User: The target is an oxidoreductase from Brachybacterium.

Target sequence: MPSASAASRERTKQLFASFPTGVAVLAAQDAQGRWAMPMSTFTVGISLDPPLVSAAFTRSSRTWPHLRSAARIGVSLLGEDQHAVLRRLGGADRAARWEGLEPIVLEGSALVLPGAAAWMLTSLEAVHPAGDHELALLRVLDHGLHAAPRPMIYHRSGLYGRGADLEGPASGS

Starting minibinder: MSEGLTREEREELLRRIAKRLYREFLRRYGGRLTKAERKELERIFKKYADFFAKMVYTVREFERKIERYLRWYLRKVEEARR

Here is the predicted structure of the unmutated complex.
């Protein structure tokens, strides 16, 4: 029997999308070119000591093998003004994906994107099977946080910026 | 209460520091770079410095990152020639 109906899979996707996330871009370059994977399946705070984050990759990803074998992987936590980055990195023409993006090259040929709300330099700590994905644990070796971060938010398949503070600026600050 | 520089003033200070460190690096190590490598470094370094000047770093942390980046570039190009 098939594992799930199309309706059941669609409802599961809707459930997962109801959880708002940031958007991360994981990237590196090698002799064959520059490789980037934008994703919402990225989690910080897996550990503080050592500092670990996680990323999940489909087993069929053509990009994941290049990131997996990289000495260093760059992580960019996208800012709300970077929605065009996602459109370009998702394009069918691999060579065109990088036009106008001008990544910053870090140690080990890791790539991060200008305009990010935060960046990390990471190395692969471990990989675990996770159904139709592989779960990577990444060790954070270096990082930077924008002084006034305005993160991109992914929710219900839409992209949003940061809204007003729930507490407001009315008093106290 | 904060009484320090504005964010924009601090960003400009960090950019000036990056420019100084870049000139010092070229004075000391520029002879070890080809003309093409110097041109490439100037372009990518400006982007690097502009990006990281917007980050939350102490002046000392920023200086160390700039110096480390420039030394990494030199090592990278020399290793590639071997």
């Amino acid at each position: 029997m098939p594992s799930a109906s199309a309706a059941s899979r669609e409802r599961t996707k809707q459930l997962f999308a109801s959880f708002p996330t940031g958007v991360a871009v994981l990237a590196a370059q090698d002799a064959q070119g520059r490789w980037a994977m934008p994703m919402s399946t990225f989690t910080v705070g897996i550990s503080l000591d050592p500092p670990l984050v996680s990323a999940a990759f489909t087993r069929s990803s053509r990009t994941w093998p290049h990131l997996r074998s990289a000495a260093r992987i760059g992580v960019s936590l996208l800012g709300e003004d970077q929605h065009a980055v996602l459109r370009r990195l998702g394009g069918a023409d691999r060579a065109a994906r990088w036009e106008g993006l001008e990544p910053i090259v870090l140690e080990g040929s890791a790539l991060v994107l200008p305009g990010a709300a935060a960046w990390m330099l990471t190395s692969l700590e471990a990989v675990h099977p996770a159904g139709d994905h592989e779960l990577a644990l990444l060790r954070v070796l270096d990082h930077g946080l924008h002084a006034a971060p305005r993160p991109m938010i992914y929710h219900r398949s839409g992209l949003y910026g940061r809204g007003a503070d729930l507490e407001g600026p009315a008093s106290g600050s | 209460m904060s009484e320090g520089l504005t964010r924009e003033e601090r960003e400009e200070l960090l950019r000036r520091i990056a420019k100084r460190l870049y000139r010092e690096f070229l004075r000391r190590y520029g002879g070890r770079l080809t003309k093409a490598e110097r041109k490439e470094l100037e372009r990518i370094f400006k982007k690097y410095a502009d990006f990281f000047a917007k980050m939350v770093y102490t002046v000392r942390e920023f200086e160390r990152k700039i110096e480390r980046y420039l030394r990494w570039y030199l090592r990278k190009v020399e290793e590639a020639r071997r």

The structures and the changes in binding are all computed, and none has been tested by experiment.

The first round makes R43→K and F51→I in the binder's second helix. What happens?

Advisor: R43 has no steady contact with the target, while F51 rests against target I104, V112, P114 and W119. The variant is predicted to bind worse, so the starting design remains the parent, the design on which new mutations are made. No reliable bound structure emerges. Isoleucine may cover that hydrophobic patch less well than a flat ring, though the two mutations cannot be separated here.

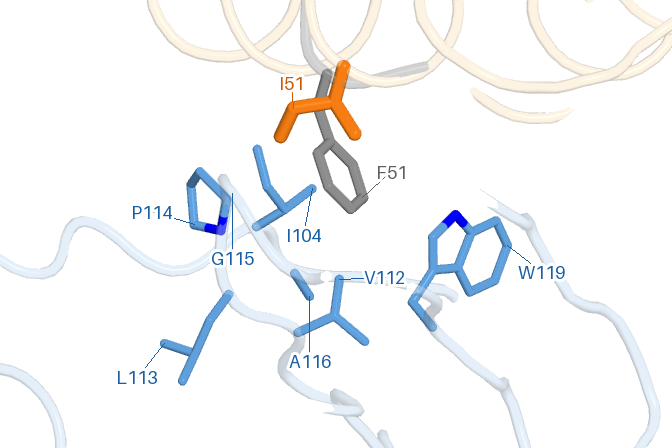
F51→I beside target I104, V112, P114 and W119, with the old side chain in gray, the new in orange and target residues in blue. Only one of the repeated predictions is pictured each time, with dashes for its possible hydrogen bonds; the description keeps to bonds found in a majority of the models.

User: What about R43→Y alone, at that same unengaged position?

Advisor: Predicted binding is about the same, and the parent stays. The tyrosine forms a hydrogen bond to target E102, which apparently adds little, perhaps because water competes for both groups.

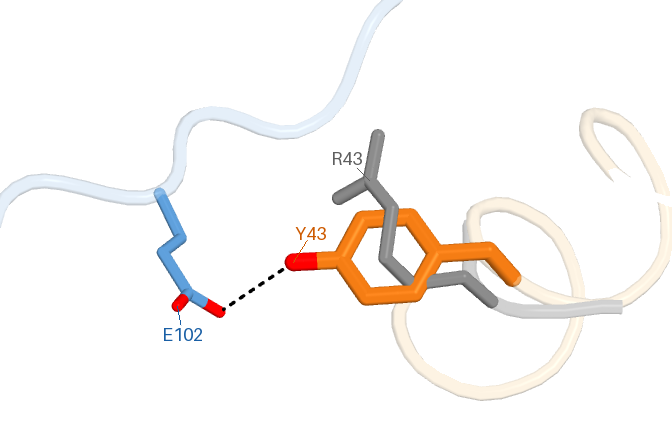
R43→Y with target E102.

User: Next come F52→W and K54→H.

Advisor: F52 touches target L106 and W119, and K54 makes a backbone-to-backbone hydrogen bond with target A147. The pair leaves predicted binding essentially unchanged and is not kept. Tryptophan holds on to W119 but loses L106. Histidine preserves the backbone bond, which requires no particular side chain.

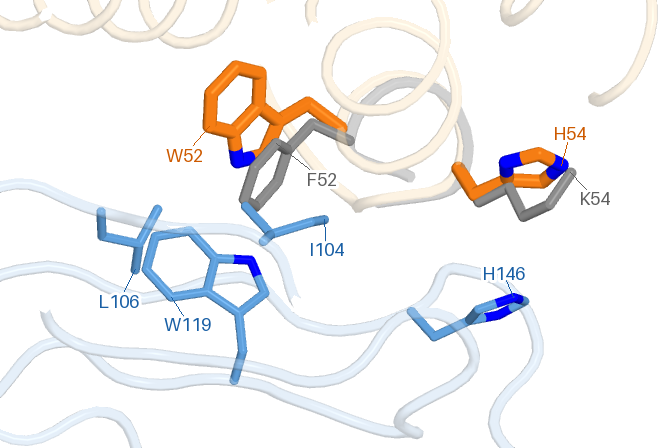
F52→W and K54→H near target I104, L106, W119 and H146.

User: How do K47→G and V56→I fare?

Advisor: K47 forms a salt bridge with target E102. V56, in the loop after the second helix, bonds backbone to backbone with target L145 and leans on target A147. The variant is predicted to bind about as well as the parent, which stays. Isoleucine keeps valine's contacts, while glycine gives up the salt bridge and only grazes target I104. That bridge seems dispensable in this setting.

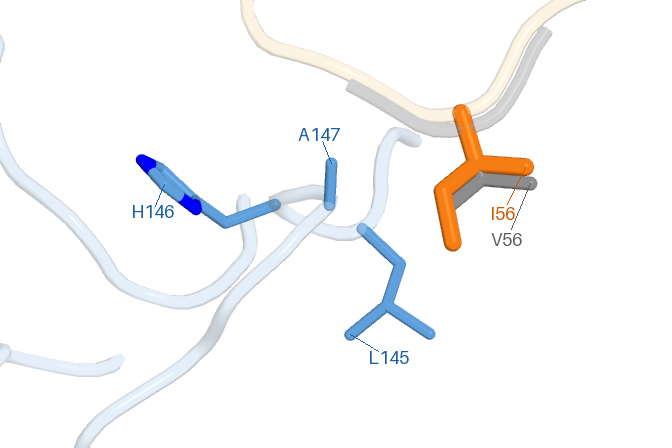
V56→I alongside target L145, H146 and A147.

User: And E3→R, in the first helix?

Advisor: E3 makes no lasting contact with the target. Reversing its charge has no clear effect on predicted binding, and the mutation is dropped. Arginine does not engage the target either, which probably explains the result.

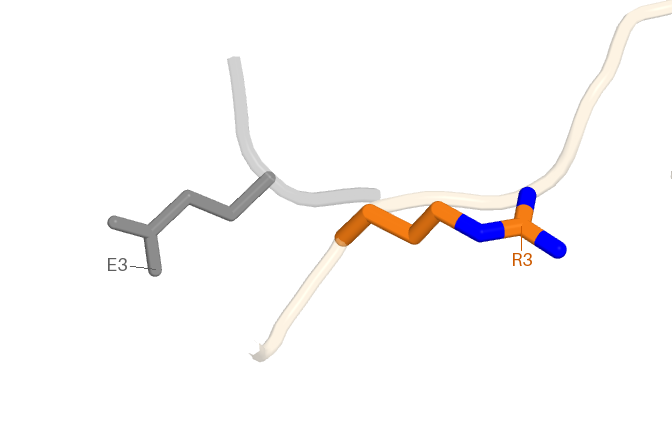
E3→R, with no target residue near enough to draw.

User: What do Y48→F and K54→R do?

Advisor: Y48 lies against target I104, and K54 has its backbone bond to target A147. Predicted binding holds level, so the parent is unchanged. Phenylalanine touches target L106 as well as I104, and arginine retains the backbone bond. The tyrosine hydroxyl appears unnecessary in this parent.

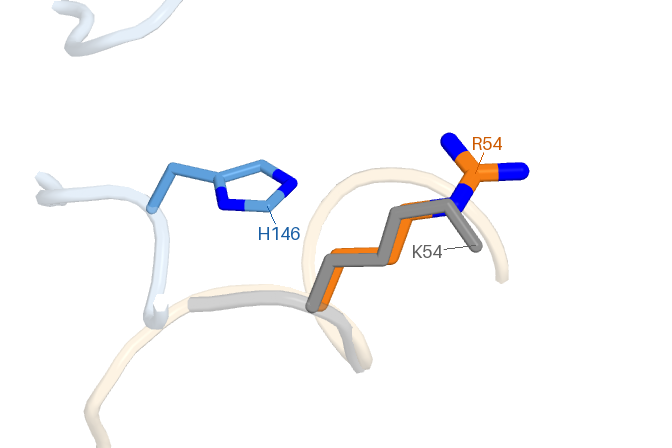
K54→R next to target H146.

User: The next round pairs R7→P with R43→N.

Advisor: R7, in the first helix, touches target A147 and A148, while R43 has no steady partner. This variant is predicted to bind much like the parent and is set aside. Neither new residue engages the target. Elsewhere, binder Y69 settles against target V105 and L106, and binder M55 loses target G144, so gains and losses may offset each other.

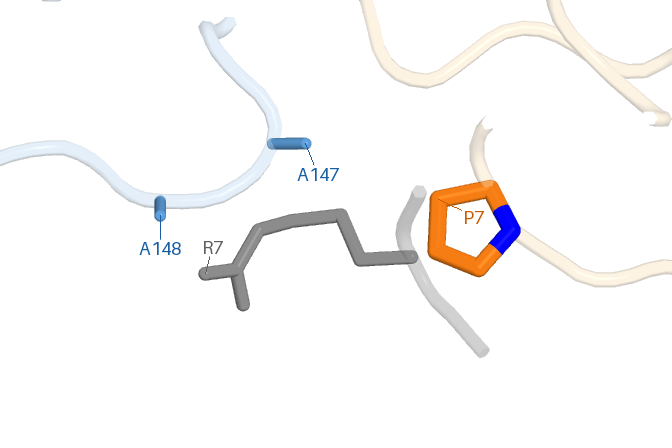
R7→P near target A147 and A148.

User: What about K47→E with F51→L?

Advisor: K47 pairs with target E102, and F51 covers the hydrophobic patch around target I104 and W119. Predicted binding is weaker, and neither mutation is kept. The binder cannot be placed with confidence, so its new contacts are unknown. Repulsion between the glutamates and loss of the aromatic ring could both contribute.

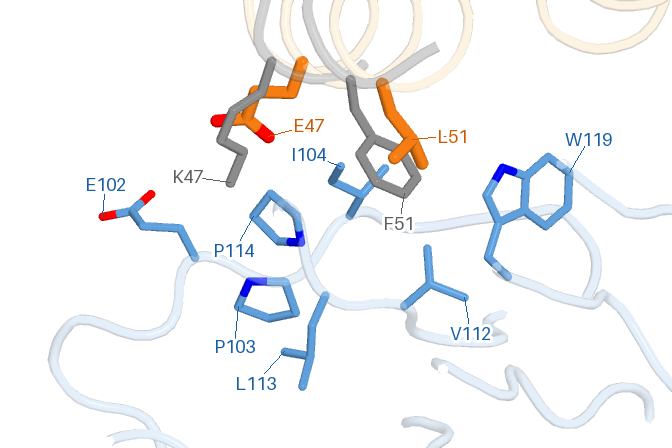
K47→E and F51→L with target E102, I104, V112, P114 and W119.

User: And F51→R with K54→S?

Advisor: These replace the ring on that patch and the residue whose backbone bonds to target A147. The variant is predicted to bind far worse, leaving the parent in place. There is no dependable model of the complex. Putting a charge against nonpolar side chains is a plausible cause, especially as position 54 has tolerated other residues, but serine is not tested alone.

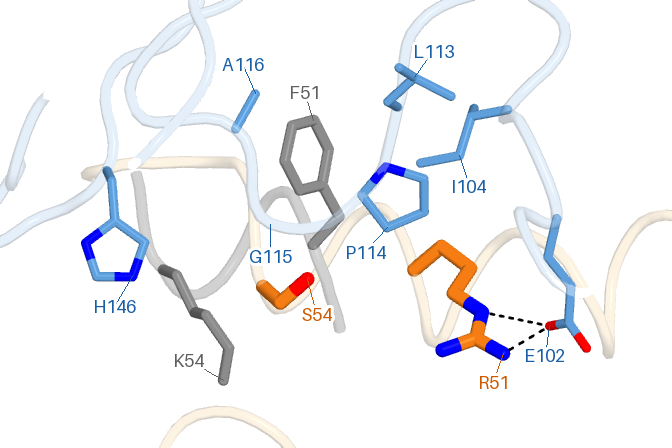
F51→R and K54→S near target E102, I104, P114 and H146.

User: How does F51→A do alongside K65→Y?

Advisor: F51 sits on the hydrophobic patch, and K65, in the third helix, forms a salt bridge with target D142. Predicted binding is much weaker, and both mutations are discarded. No trustworthy bound arrangement is found. Alanine would leave the patch largely uncovered and tyrosine cannot supply the positive charge, so either could be costly.

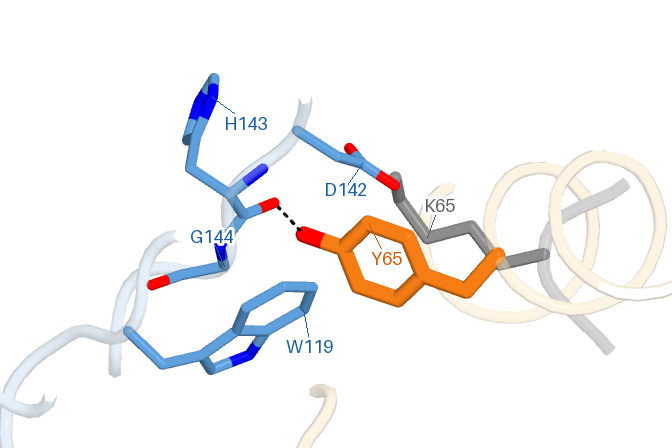
K65→Y beside target W119, D142, H143 and G144.

User: What happens with V56→L alone?

Advisor: V56 has the backbone bond to target L145 and touches target A147. With leucine, the design is predicted to bind better and becomes the parent. The backbone bond persists while the A147 contact disappears, so the contacts do not explain the gain.

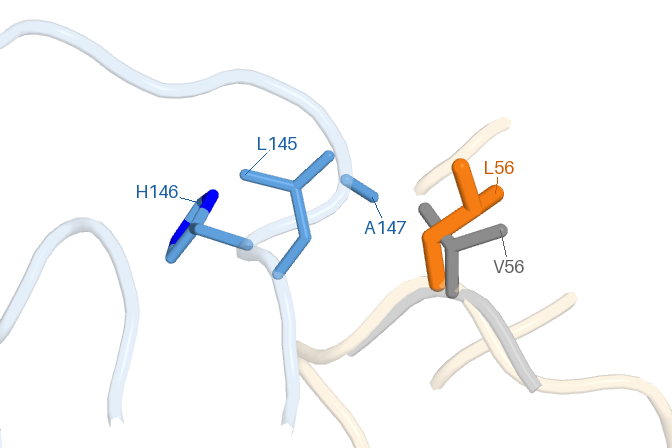
V56→L alongside target L145, H146 and A147.

User: What does F51→L do by itself on this parent?

Advisor: F51 still meets target I104, V112, P114 and W119. Predicted binding is weaker, so phenylalanine stays. Leucine reaches I104 and W119 but loses V112 and P114, while binder Y57 picks up packing against target H143. This round isolates position 51 and suggests that being hydrophobic is not enough: the side chain probably needs the ring's breadth to span the patch.

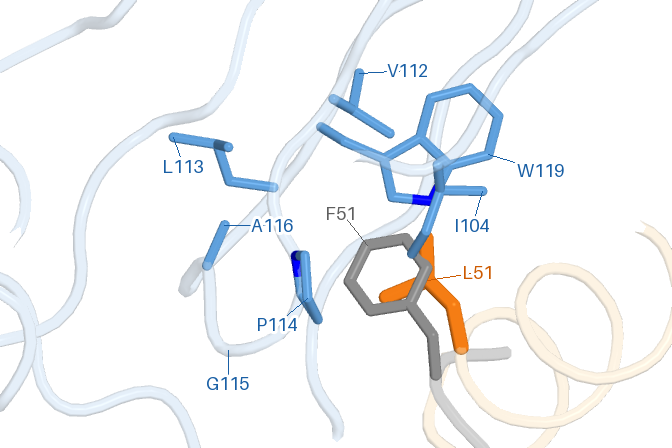
F51→L among target I104, V112, P114 and W119.

User: Next are F45→V and Y69→W.

Advisor: F45, in the second helix, has no steady target contact. Y69, in the third, hydrogen-bonds to the backbone of target V105. Together the mutations give stronger predicted binding, and both carry forward.

Tryptophan keeps the V105 bond, and V45 stays out of the interface. Binder K47 gains contact with target I104 and a bond to the backbone of target P103. Binder Y48 also bonds to the V105 backbone, while binder M55 loses target H146. The helices may seat more favorably along this strand, but neither mutation can take the credit alone.

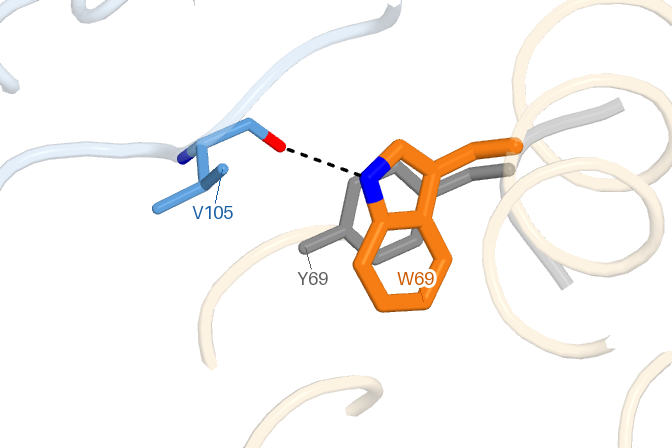
Y69→W with target V105.

User: How about K47→R and F52→M?

Advisor: K47 now has its salt bridge to target E102, bonds to the backbone of target E102 and P103, and contact with target I104. F52 rests on target W119. The variant is predicted to bind better and takes over as parent.

Arginine keeps lysine's contacts except the P103 bond, and methionine still touches W119. Binder R43 gains a salt bridge to E102, binder Y57 bonds to W119, and binder M55 regains target H146, although binder Y48 lets go of target V105. Having both arginines around the acidic E102 may help, as may a flexible methionine that lets its neighbors adjust.

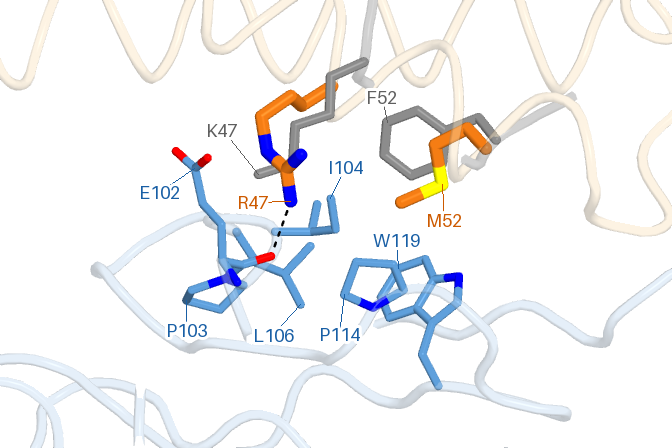
K47→R and F52→M near target E102, I104, L106 and W119.

User: What comes of F51→R with K65→E?

Advisor: F51 spans the hydrophobic patch, and K65 pairs with target D142. Predicted binding is far weaker, and the parent stands. The variant has no convincing position on the target. The likely problems are a charge on a nonpolar surface and an acid facing D142, in unknown proportions.

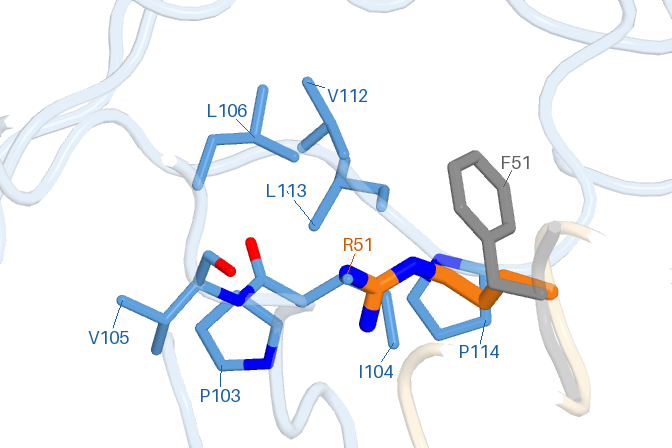
F51→R, laid onto the earlier design's pose, with target I104, L106, V112 and P114.

User: And K54→Q together with L56→V?

Advisor: Both hold the target through backbone bonds, K54 to A147 and L56 to L145. This combination is predicted to bind better, making it the new parent. Those bonds survive, and the restored valine and binder R7 both gain contact with target A147.

That packing may help, yet leucine was favored over valine earlier. The gain could come from glutamine, or the intervening mutations could have changed what suits position 56.

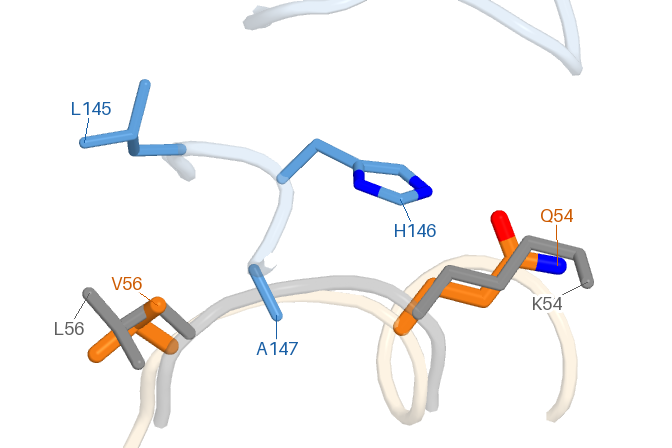
K54→Q and L56→V alongside target L145, H146 and A147.

User: What about R47→V and K65→T?

Advisor: R47 forms a salt bridge with target E102, bonds to its backbone and touches target I104. K65 bridges to target D142. The variant is predicted to bind much worse and is not adopted.

Valine merely rests against E102, and threonine has no steady partner. Binder F51 loses target V112, and binder Y57 loses its bond to target H143 and its packing on target G144, though binder Q54 gains a bond to target H146. Since glycine at 47 was tolerated earlier, the cost may come from position 65 or from removing both salt bridges at once.

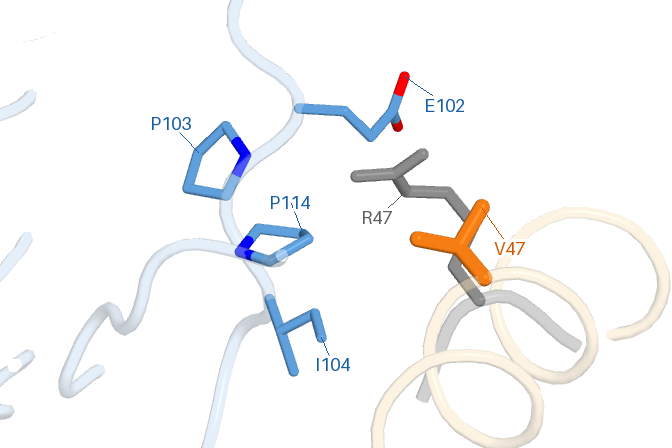
R47→V near target E102, P103, I104 and P114.

User: How do R43→E and Q54→W turn out?

Advisor: R43 now has a salt bridge to target E102, and Q54 has the backbone bond to target A147. Predicted binding is far weaker, so the parent is retained.

Glutamate loses the bridge. Tryptophan keeps the backbone bond and touches target H146, while binder R7 loses A147 and binder R47 gains a bond to the backbone of target P103. Position 43 tolerated neutral residues before its bridge formed, but an acid may be repelled by E102. The bulky tryptophan could also be responsible.

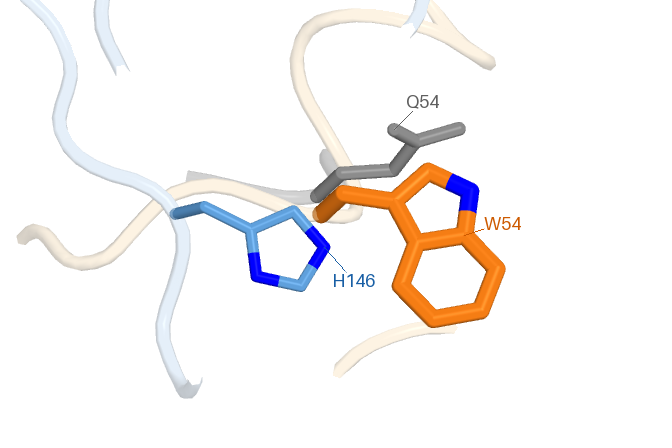
Q54→W next to target H146.

User: Which design is best overall, and what does this target want from a binder?

Advisor: The best is the parent formed by K54→Q and L56→V, which is predicted to bind far better than the start, with a confidently modeled interface. It carries F45→V, K47→R, F52→M, K54→Q and Y69→W, with position 56 back at valine.

Final sequence: MSEGLTREEREELLRRIAKRLYREFLRRYGGRLTKAERKELERIVKRYADFMAQMVYTVREFERKIERWLRWYLRKVEEARR

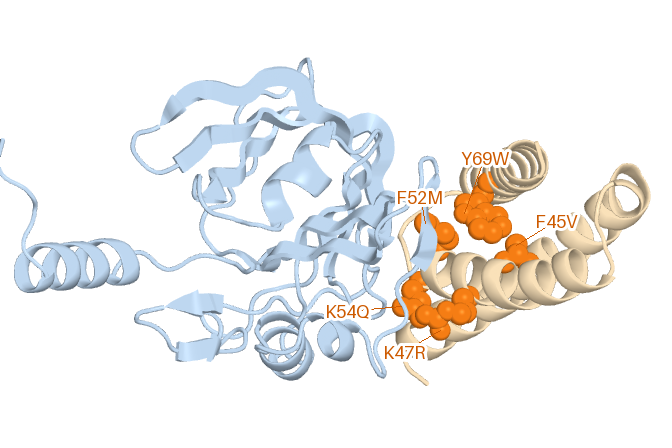
The final complex, with the target in pale blue, the binder in pale orange and side chains that differ from the start as orange spheres.

The predictions favor a hydrophobic center, with binder F51 spanning target I104, V112, P114 and W119. Around it, binder M52 and M55 meet target W119, binder Y48 meets target L106, and binder W72 lies along target V105 to G108.

They also favor hydrogen bonds to the target's backbone. Binder positions 54 and 56 use their own backbones to reach target A147 and L145, and they accept several side chains. Aromatic residues that can donate a hydrogen bond supply others, from binder Y57 to target H143 and G144 and from binder W69 to target V105.

The target's acids are best matched with positive side chains: binder R43 and R47 at E102, K65 at D142, and R68 at E107 and D142.

The clearest thing to avoid is replacing F51 with a smaller or charged residue, since every such variant is predicted to bind worse. The predictions also disfavor removing the charges at 47 and 65 together, or combining an acid at 43 with tryptophan at 54. Acids at 47 or 65 look risky too, though that evidence comes only from rounds that also replace F51.